# Designing a minibinder for a DUF2726 domain-containing protein

The target is a DUF2726 domain-containing protein from Enterobacteriaceae.

Target sequence: MDTKLRQLMSDEELEFFSHLTRLCPEGMIPLARIKLTEFVFPLAEYGTDLFYHDFKELNKLTVPFLIYSFKKKKPVCVIYYLKDNKVGFNDSLESWLENCQISLFKIESPKDLYLNEDFLSVLEGE

Starting binder: NSSSSSFSFSEDRERIFDEILRYIQRIRQLRRAMRRQGAAGDPRMQQELEQLKRQLRALLREFFRN

The two are predicted to dock like this:
């Protein structure tokens, strides 16, 4: 099988990611293109039909950006960059993330990150 | 080799960015102080917060120009 490189992020997404990187304090790091099931699992008991049904639904999603906290050992927020979003979205995602105490932000421009008080509060660690 | 990291801005934009971060920290500190006093009604703190936000917006306008 022959392969070729595919650009992971557009130039606009890369610029957005650079702002996330520069805003993150020590102890937090942005990550891009993470499968939702890497950090969100069904509450249903493993091995049941409900578990596999719910897992299949969750496994359809890859989040475009998240901020990981090393202190909390989990993501603290997921960010969708609306100007150039190339990954799918699900209307239930905010509720699924809320069950895990993970905030969801939809950002229209890099400038909005610096003005979003709720987002900046997530980076404070208190 | 390049003296900057892969996510560095130009020298002029780095200087403005450092100012932006300082204002964000000042705003954070002021909001913590306001919460600790339990009074959202202190007019001096609220006025200072609005002044800091105005200055931050001006810095952001300069930083994102061009």
């Amino acid at each position: 099988m022959d392969t070729k490189l595919r650009q992971l992020m557009s130039d606009e997404e890369l610029e957005f990611f650079s702002h996330l990187t520069r805003l993150c304090p020590e102890g937090m790091i942005p990550l891009a293109r993470i499968k939702l099931t890497e950090f969100v699992f069904p509450l249903a008991e493993y091995g049941t039909d409900l578990f596999y049904h719910d897992f299949k639904e969750l496994n359809k999603l890859t989040v475009p950006f998240l901020i990981y906290s090393f202190k909390k050992k989990k993501p603290v927020c997921v960010i969708y960059y609306l100007k150039d979003n190339k990954v799918g979205f699900n209307d239930s995602l905010e509720s699924w993330l809320e069950n895990c105490q993970i905030s969801l932000f939809k950002i229209e421009s890099p400038k909005d990150l610096y003005l979003n008080e709720d987002f900046l509060s997530v980076l404070e660690g208190e | 080799n390049s003296s900057s990291s892969s996510f560095s801005f130009s020298e002029d934009r780095e200087r403005i960015f450092d100012e932006i971060l300082r204002y964000i920290q000042r705003i954070r500190q002021l909001r913590r102080a306001m919460r600790r006093q339990g009074a959202a009604g202190d007019p001096r703190m609220q006025q200072e917060l609005e002044q800091l936000k105005r200055q931050l917006r001006a810095l952001l306008r300069e930083f994102f120009r061009n």

All structures and binding effects here are computed predictions, presumably reasonable guesses but never measured.

## What do Phe7 to Tyr and Phe64 to Tyr do to the binder?

They are predicted to diminish binding sharply. Phe7, in the binder's opening loop, lay against target Phe17 and Thr21, while Phe64, on its second helix, nestled among target His19, Pro110, Lys111 and Tyr114. An added hydroxyl may fit poorly, but the variant cannot be placed reliably.

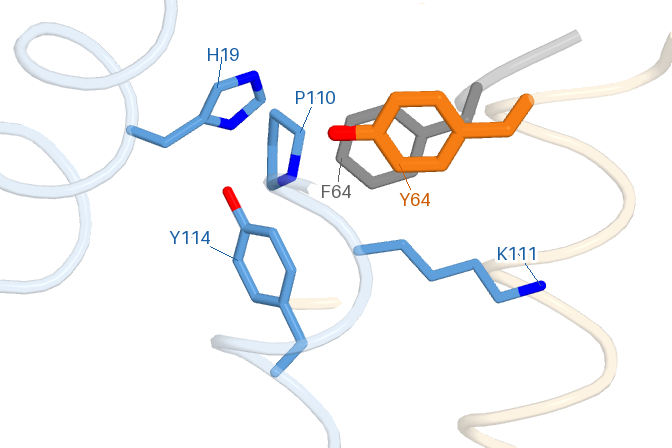
Phe64 to Tyr, with the old side chain gray, the new one orange, and target His19, Pro110, Lys111 and Tyr114 blue. Throughout, dashed lines are the polar contacts of just the one model drawn; some don't hold up in repeat predictions, and the text doesn't count them.

## What about Ile24 to Leu and Phe64 to His?

Predicted binding falls steeply, and the binder's position is uncertain. Ile24, on the first helix, touched target Leu120. Leucine branches differently, and histidine is smaller and more polar than phenylalanine, so either could disturb nonpolar packing.

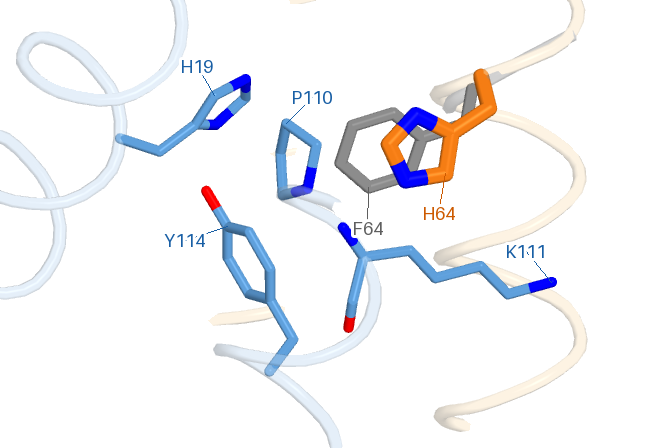
Phe64 to His, overlaid on the earlier pose, near target His19, Pro110, Lys111 and Tyr114.

## How do Glu14 to Ser and Leu60 to Phe fare?

The pair is expected to diminish binding greatly, with no dependable pose. Serine cannot keep the salt bridge from first-helix Glu14 to target Arg22. Phenylalanine may crowd the spot where second-helix Leu60 met target Lys111, Tyr114 and Leu115.

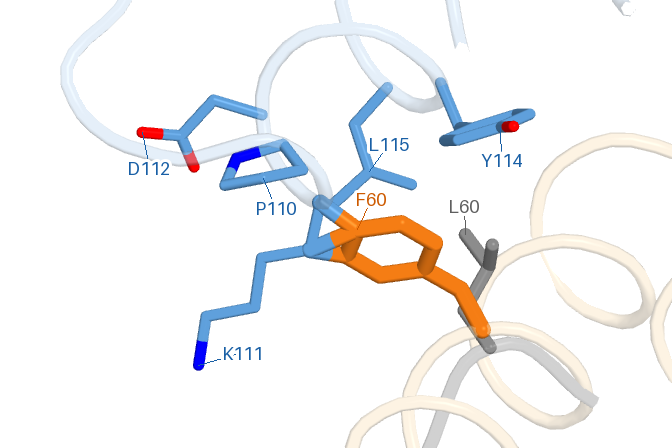
Leu60 to Phe, beside target Lys111, Tyr114 and Leu115.

## What follows from Phe7 to Leu and Lys53 to Ile?

Predicted binding stays about level. Leu7 trades target Phe17 and Thr21 for Ser18, and Ile53, on the second helix, gives up the salt bridge to target Glu117. That bridge seems dispensable here, and the starting design remains the running best.

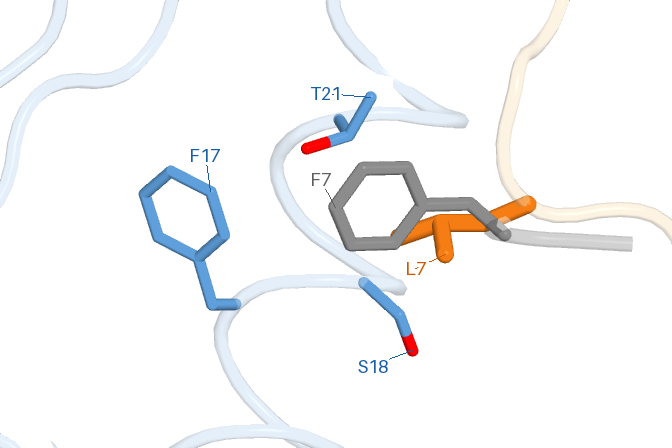
Phe7 to Leu, near target Phe17, Ser18 and Thr21.

## What do Ser6 to Ile and Phe17 to Tyr bring?

They are predicted to boost binding and become the running best. Ile6 gives the loop a new nonpolar contact with target Leu14. First-helix Tyr17 still rests against target Arg22 and Tyr114, and now hydrogen-bonds to the latter. The binder's Phe7 backbone also gains a hydrogen bond to target Arg22.

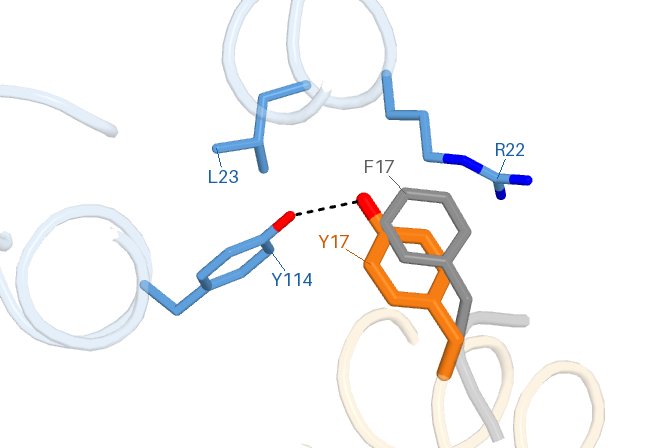
Phe17 to Tyr, among target Arg22, Leu23 and Tyr114.

## What happens with Phe7 to Tyr and Tyr17 to Phe?

This trial is predicted to diminish binding. Tyr7 only grazes target Ser18 and Arg22, losing the backbone hydrogen bond. Binder Phe17 keeps its packing but cannot hydrogen-bond to target Tyr114. Either loss could matter.

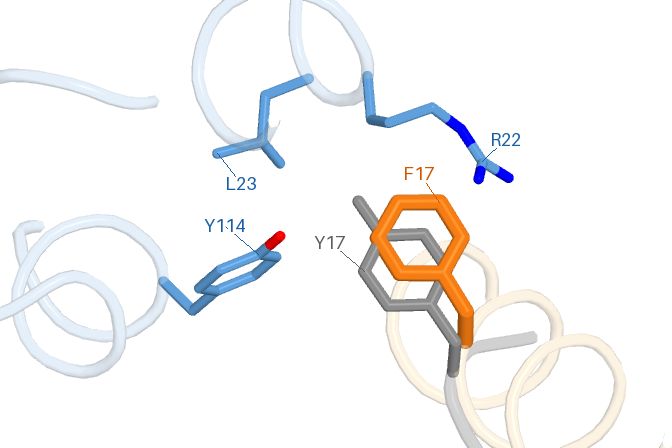
Tyr17 to Phe, among target Arg22, Leu23 and Tyr114.

## How about Glu14 to Asp and Phe64 to Leu?

A large drop in binding is predicted, and no trustworthy pose emerges. Aspartate may be too short to reach target Arg22, and leucine may underfill the site by target His19 and Pro110.

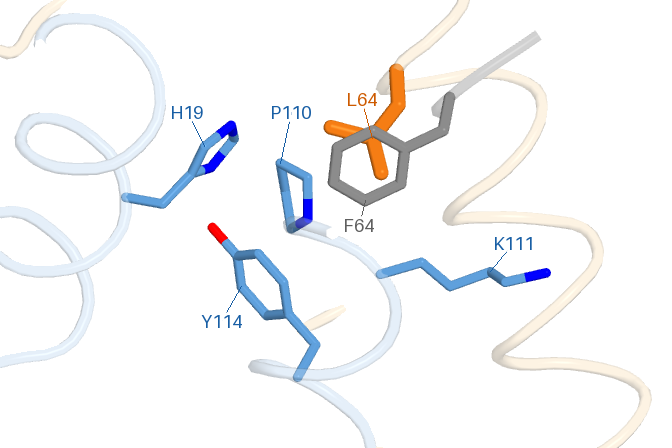
Phe64 to Leu, near target His19, Pro110, Lys111 and Tyr114.

## Where do Tyr17 to Asp and Ile24 to Val lead?

They are expected to diminish binding markedly. Asp17 forms a salt bridge with target Arg22 but leaves Tyr114, and Val24 exchanges target Tyr114 and Leu120 for Leu23. Loop contacts also vanish. The new charge pairing apparently cannot repay the lost packing.

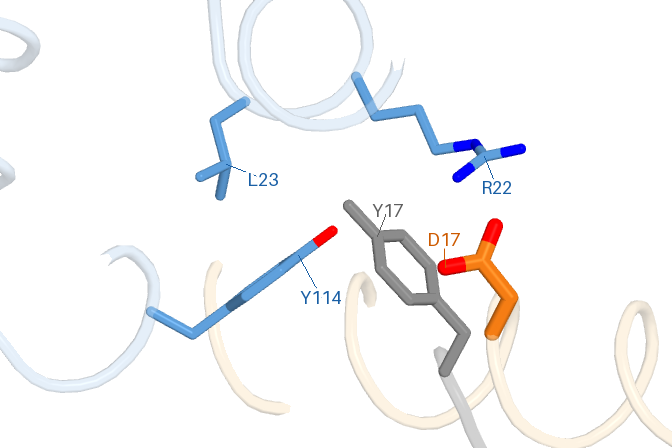
Tyr17 to Asp, near target Arg22, Leu23 and Tyr114.

## What is the effect of Arg32 to Lys and Phe64 to Glu?

Modelled binding weakens greatly. First-helix position 32 has no stable target contact before or after. Glu64 merely brushes target Lys111, abandoning His19, Pro110 and Tyr114, so replacing the ring with a charge is the likelier cause.

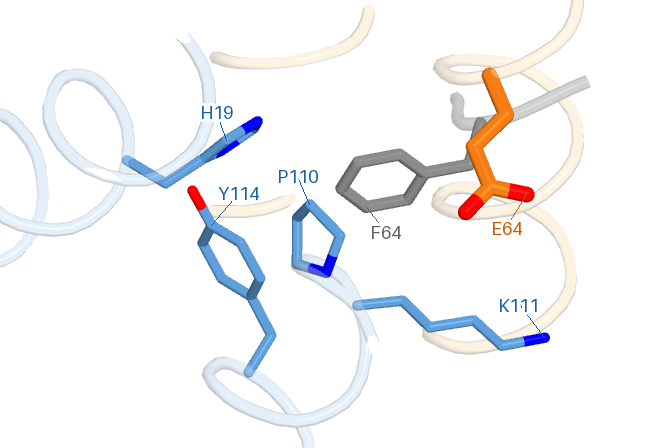
Phe64 to Glu, near target His19, Pro110, Lys111 and Tyr114.

## What comes of Leu21 to Met and Lys53 to Arg?

The pair is predicted to boost binding greatly and becomes the running best. First-helix Leu21 hardly reached target Leu23, whereas the longer, flexible methionine settles against both Leu23 and Tyr114. Arg53 keeps the salt bridge to target Glu117. Binder Ile27, Arg28 and Arg31 add contacts around target Glu117 and Leu120, suggesting a better-seated helix.

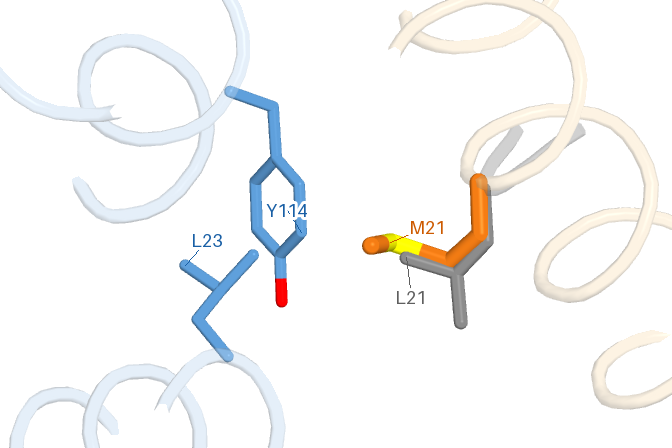
Leu21 to Met, beside target Leu23 and Tyr114.

## What changes with Ser8 to Ala and Tyr17 to Met?

They are expected to diminish binding. Loop position 8 skims target Arg22 either way. Met17 still touches target Arg22 and Tyr114, but its lack of a ring and of the hydrogen bond probably explains the decline.

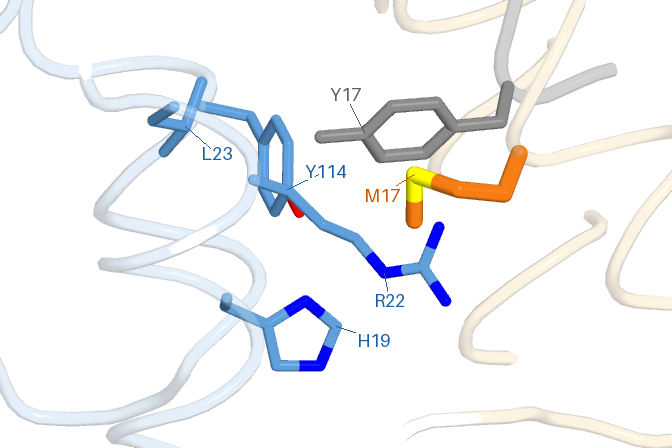
Tyr17 to Met, among target His19, Arg22, Leu23 and Tyr114.

## How does the binder take Glu14 to Arg and Ile27 to Met?

Predicted binding drops sharply. Arg14 loses the salt bridge to target Arg22 and may repel it. First-helix Met27 scarcely reaches target Glu117, where isoleucine sat snugly, and binder Ile24 leaves target Leu120.

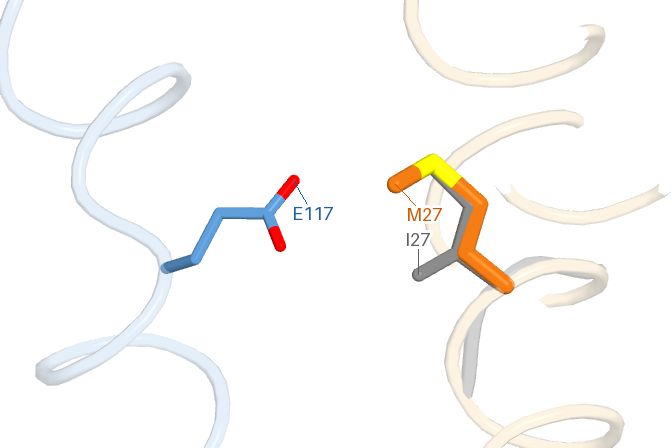
Ile27 to Met near target Glu117, with the old binder overlaid on the new pose.

## What do Met21 to Tyr and Arg31 to Tyr do?

They are predicted to diminish binding severely. Tyr21, perhaps too bulky, loses target Leu23 and Tyr114 and only grazes Arg22. Uncharged Tyr31 forfeits the first helix's salt bridges to target Glu117 and Asp118, along with a hydrogen bond to the Glu117 backbone.

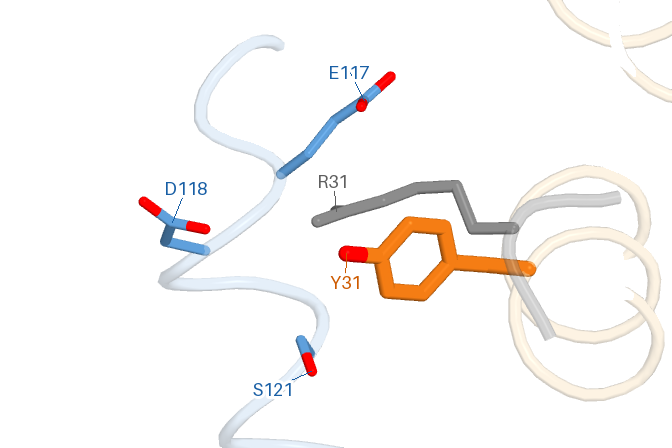
Arg31 to Tyr, near target Glu117, Asp118 and Ser121.

## What about Tyr17 to Glu and Met21 to Leu?

A large loss of binding is expected. Like aspartate earlier, Glu17 pairs with target Arg22 while loop contacts disappear. Both mutated positions let go of target Tyr114, which likely costs more than the salt bridge offers.

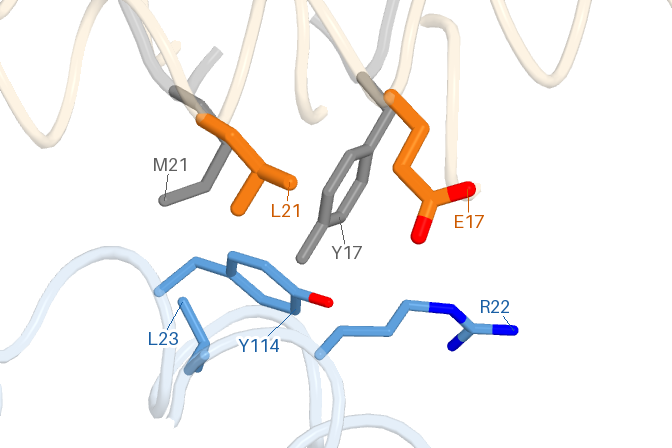
Tyr17 to Glu and Met21 to Leu, near target Arg22, Leu23 and Tyr114.

## How do Glu14 to Ala and Arg31 to Lys turn out?

Predicted binding is essentially unchanged, so the running best stands. Ala14 drops the salt bridge to target Arg22, and Lys31 keeps only the bridge to target Glu117. New contacts from binder Ile6 to target Leu14 and Glu15 may compensate. Losing the Glu14 bridge alone therefore seems insufficient to explain the earlier large drops.

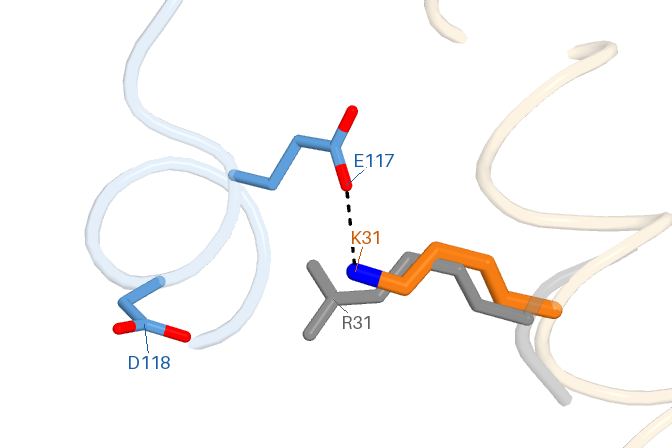
Arg31 to Lys, beside target Glu117 and Asp118.

## What results from Phe9 to Leu and Arg28 to Leu?

These mutations are predicted to boost binding and are carried forward. First-helix Leu28 loses a hydrogen bond to the target's Leu120 backbone but still lies against Leu120 and Glu124. In the loop, Leu9 largely releases target Arg22, while binder Ile6 settles against target Ser18 and His19 and takes over Phe7's backbone hydrogen bond to Arg22. This rearrangement may contribute.

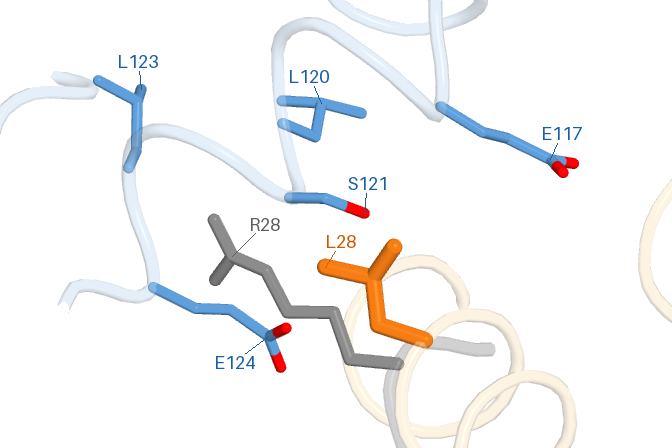
Arg28 to Leu, near target Glu117, Leu120, Ser121 and Glu124.

## What do Arg54 to Ala and Asn66 to Met change?

Predicted binding holds steady, and neither is kept. Position 54, on the second helix, and position 66, at the chain's end, make no lasting target contact before or after.

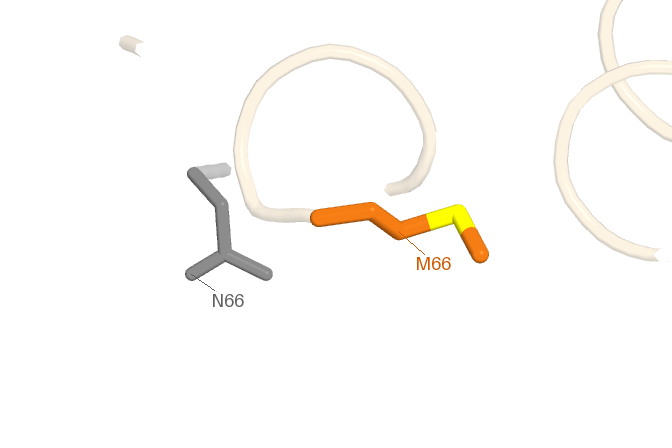
Asn66 to Met, with no target residue close enough to draw.

## What happens with Met45 to Ala and Gln46 to Ile?

Expected binding is much the same, so the running best stays. These second-helix positions do not engage the target with either set of side chains.

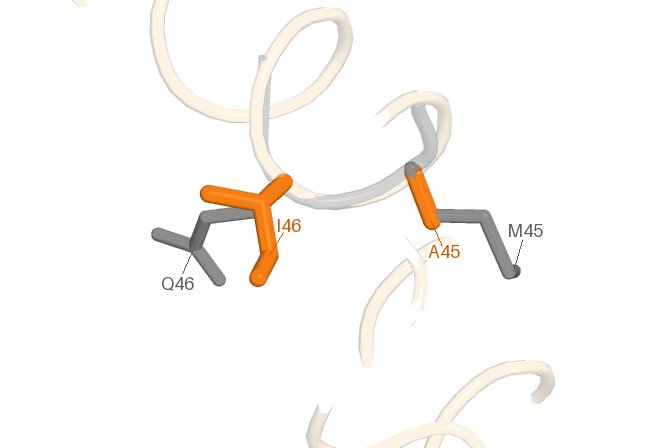
Met45 to Ala and Gln46 to Ile, with no target residue close enough to draw.

## How do Met21 to Tyr and Leu60 to Phe fare?

The pair is predicted to diminish binding substantially. Tyr21 loses target Leu23 and Tyr114, Phe60 keeps target Lys111 and Tyr114 but loses Leu115, and binder Ile6 comes away. The larger rings may push the binder out of place.

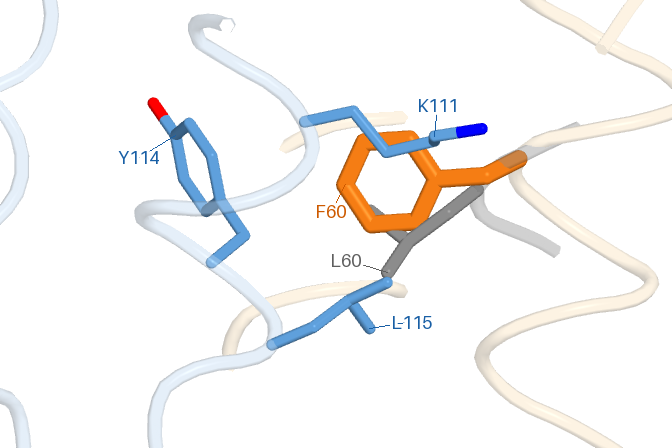
Leu60 to Phe, beside target Lys111, Tyr114 and Leu115.

## What does this target want from a binder?

The best design overall carries Ser6 to Ile, Phe9 to Leu, Phe17 to Tyr, Leu21 to Met, Arg28 to Leu and Lys53 to Arg. It is predicted to bind far better than the start, with a confidently modelled interface.

Final binder: NSSSSIFSLSEDRERIYDEIMRYIQRILQLRRAMRRQGAAGDPRMQQELEQLRRQLRALLREFFRN

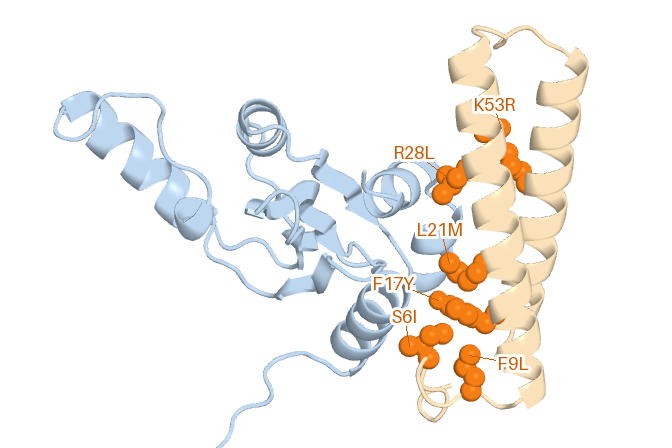
The final complex, with the target pale blue, the binder pale orange and the changed side chains as orange spheres.

Mutations came in pairs, so individual credit is inferred. The predictions favor close packing around target Tyr114 by the binder's Tyr17, Met21, Ile24, Leu60 and Phe64. Position 17 does best with a ring that can hydrogen-bond, 21 with a flexible nonpolar chain, and 64 with phenylalanine, every replacement of which accompanied a large predicted loss.

Around that core, the models favor nonpolar binder residues: Ile6 and Phe7 near target Ser18 and Arg22, Ile27 against target Glu117, and Leu28 against target Leu120. The binder's Arg31, Arg32 and Arg53 complement the target's acidic Glu117, Asp118 and Glu124, and its Glu14 pairs with target Arg22, although some salt bridges appear expendable.

The predictions argue against acidic side chains at binder positions 17 and 64, bulky rings at 21 and 60, a positive charge at 14, and tyrosine at 7 or 31.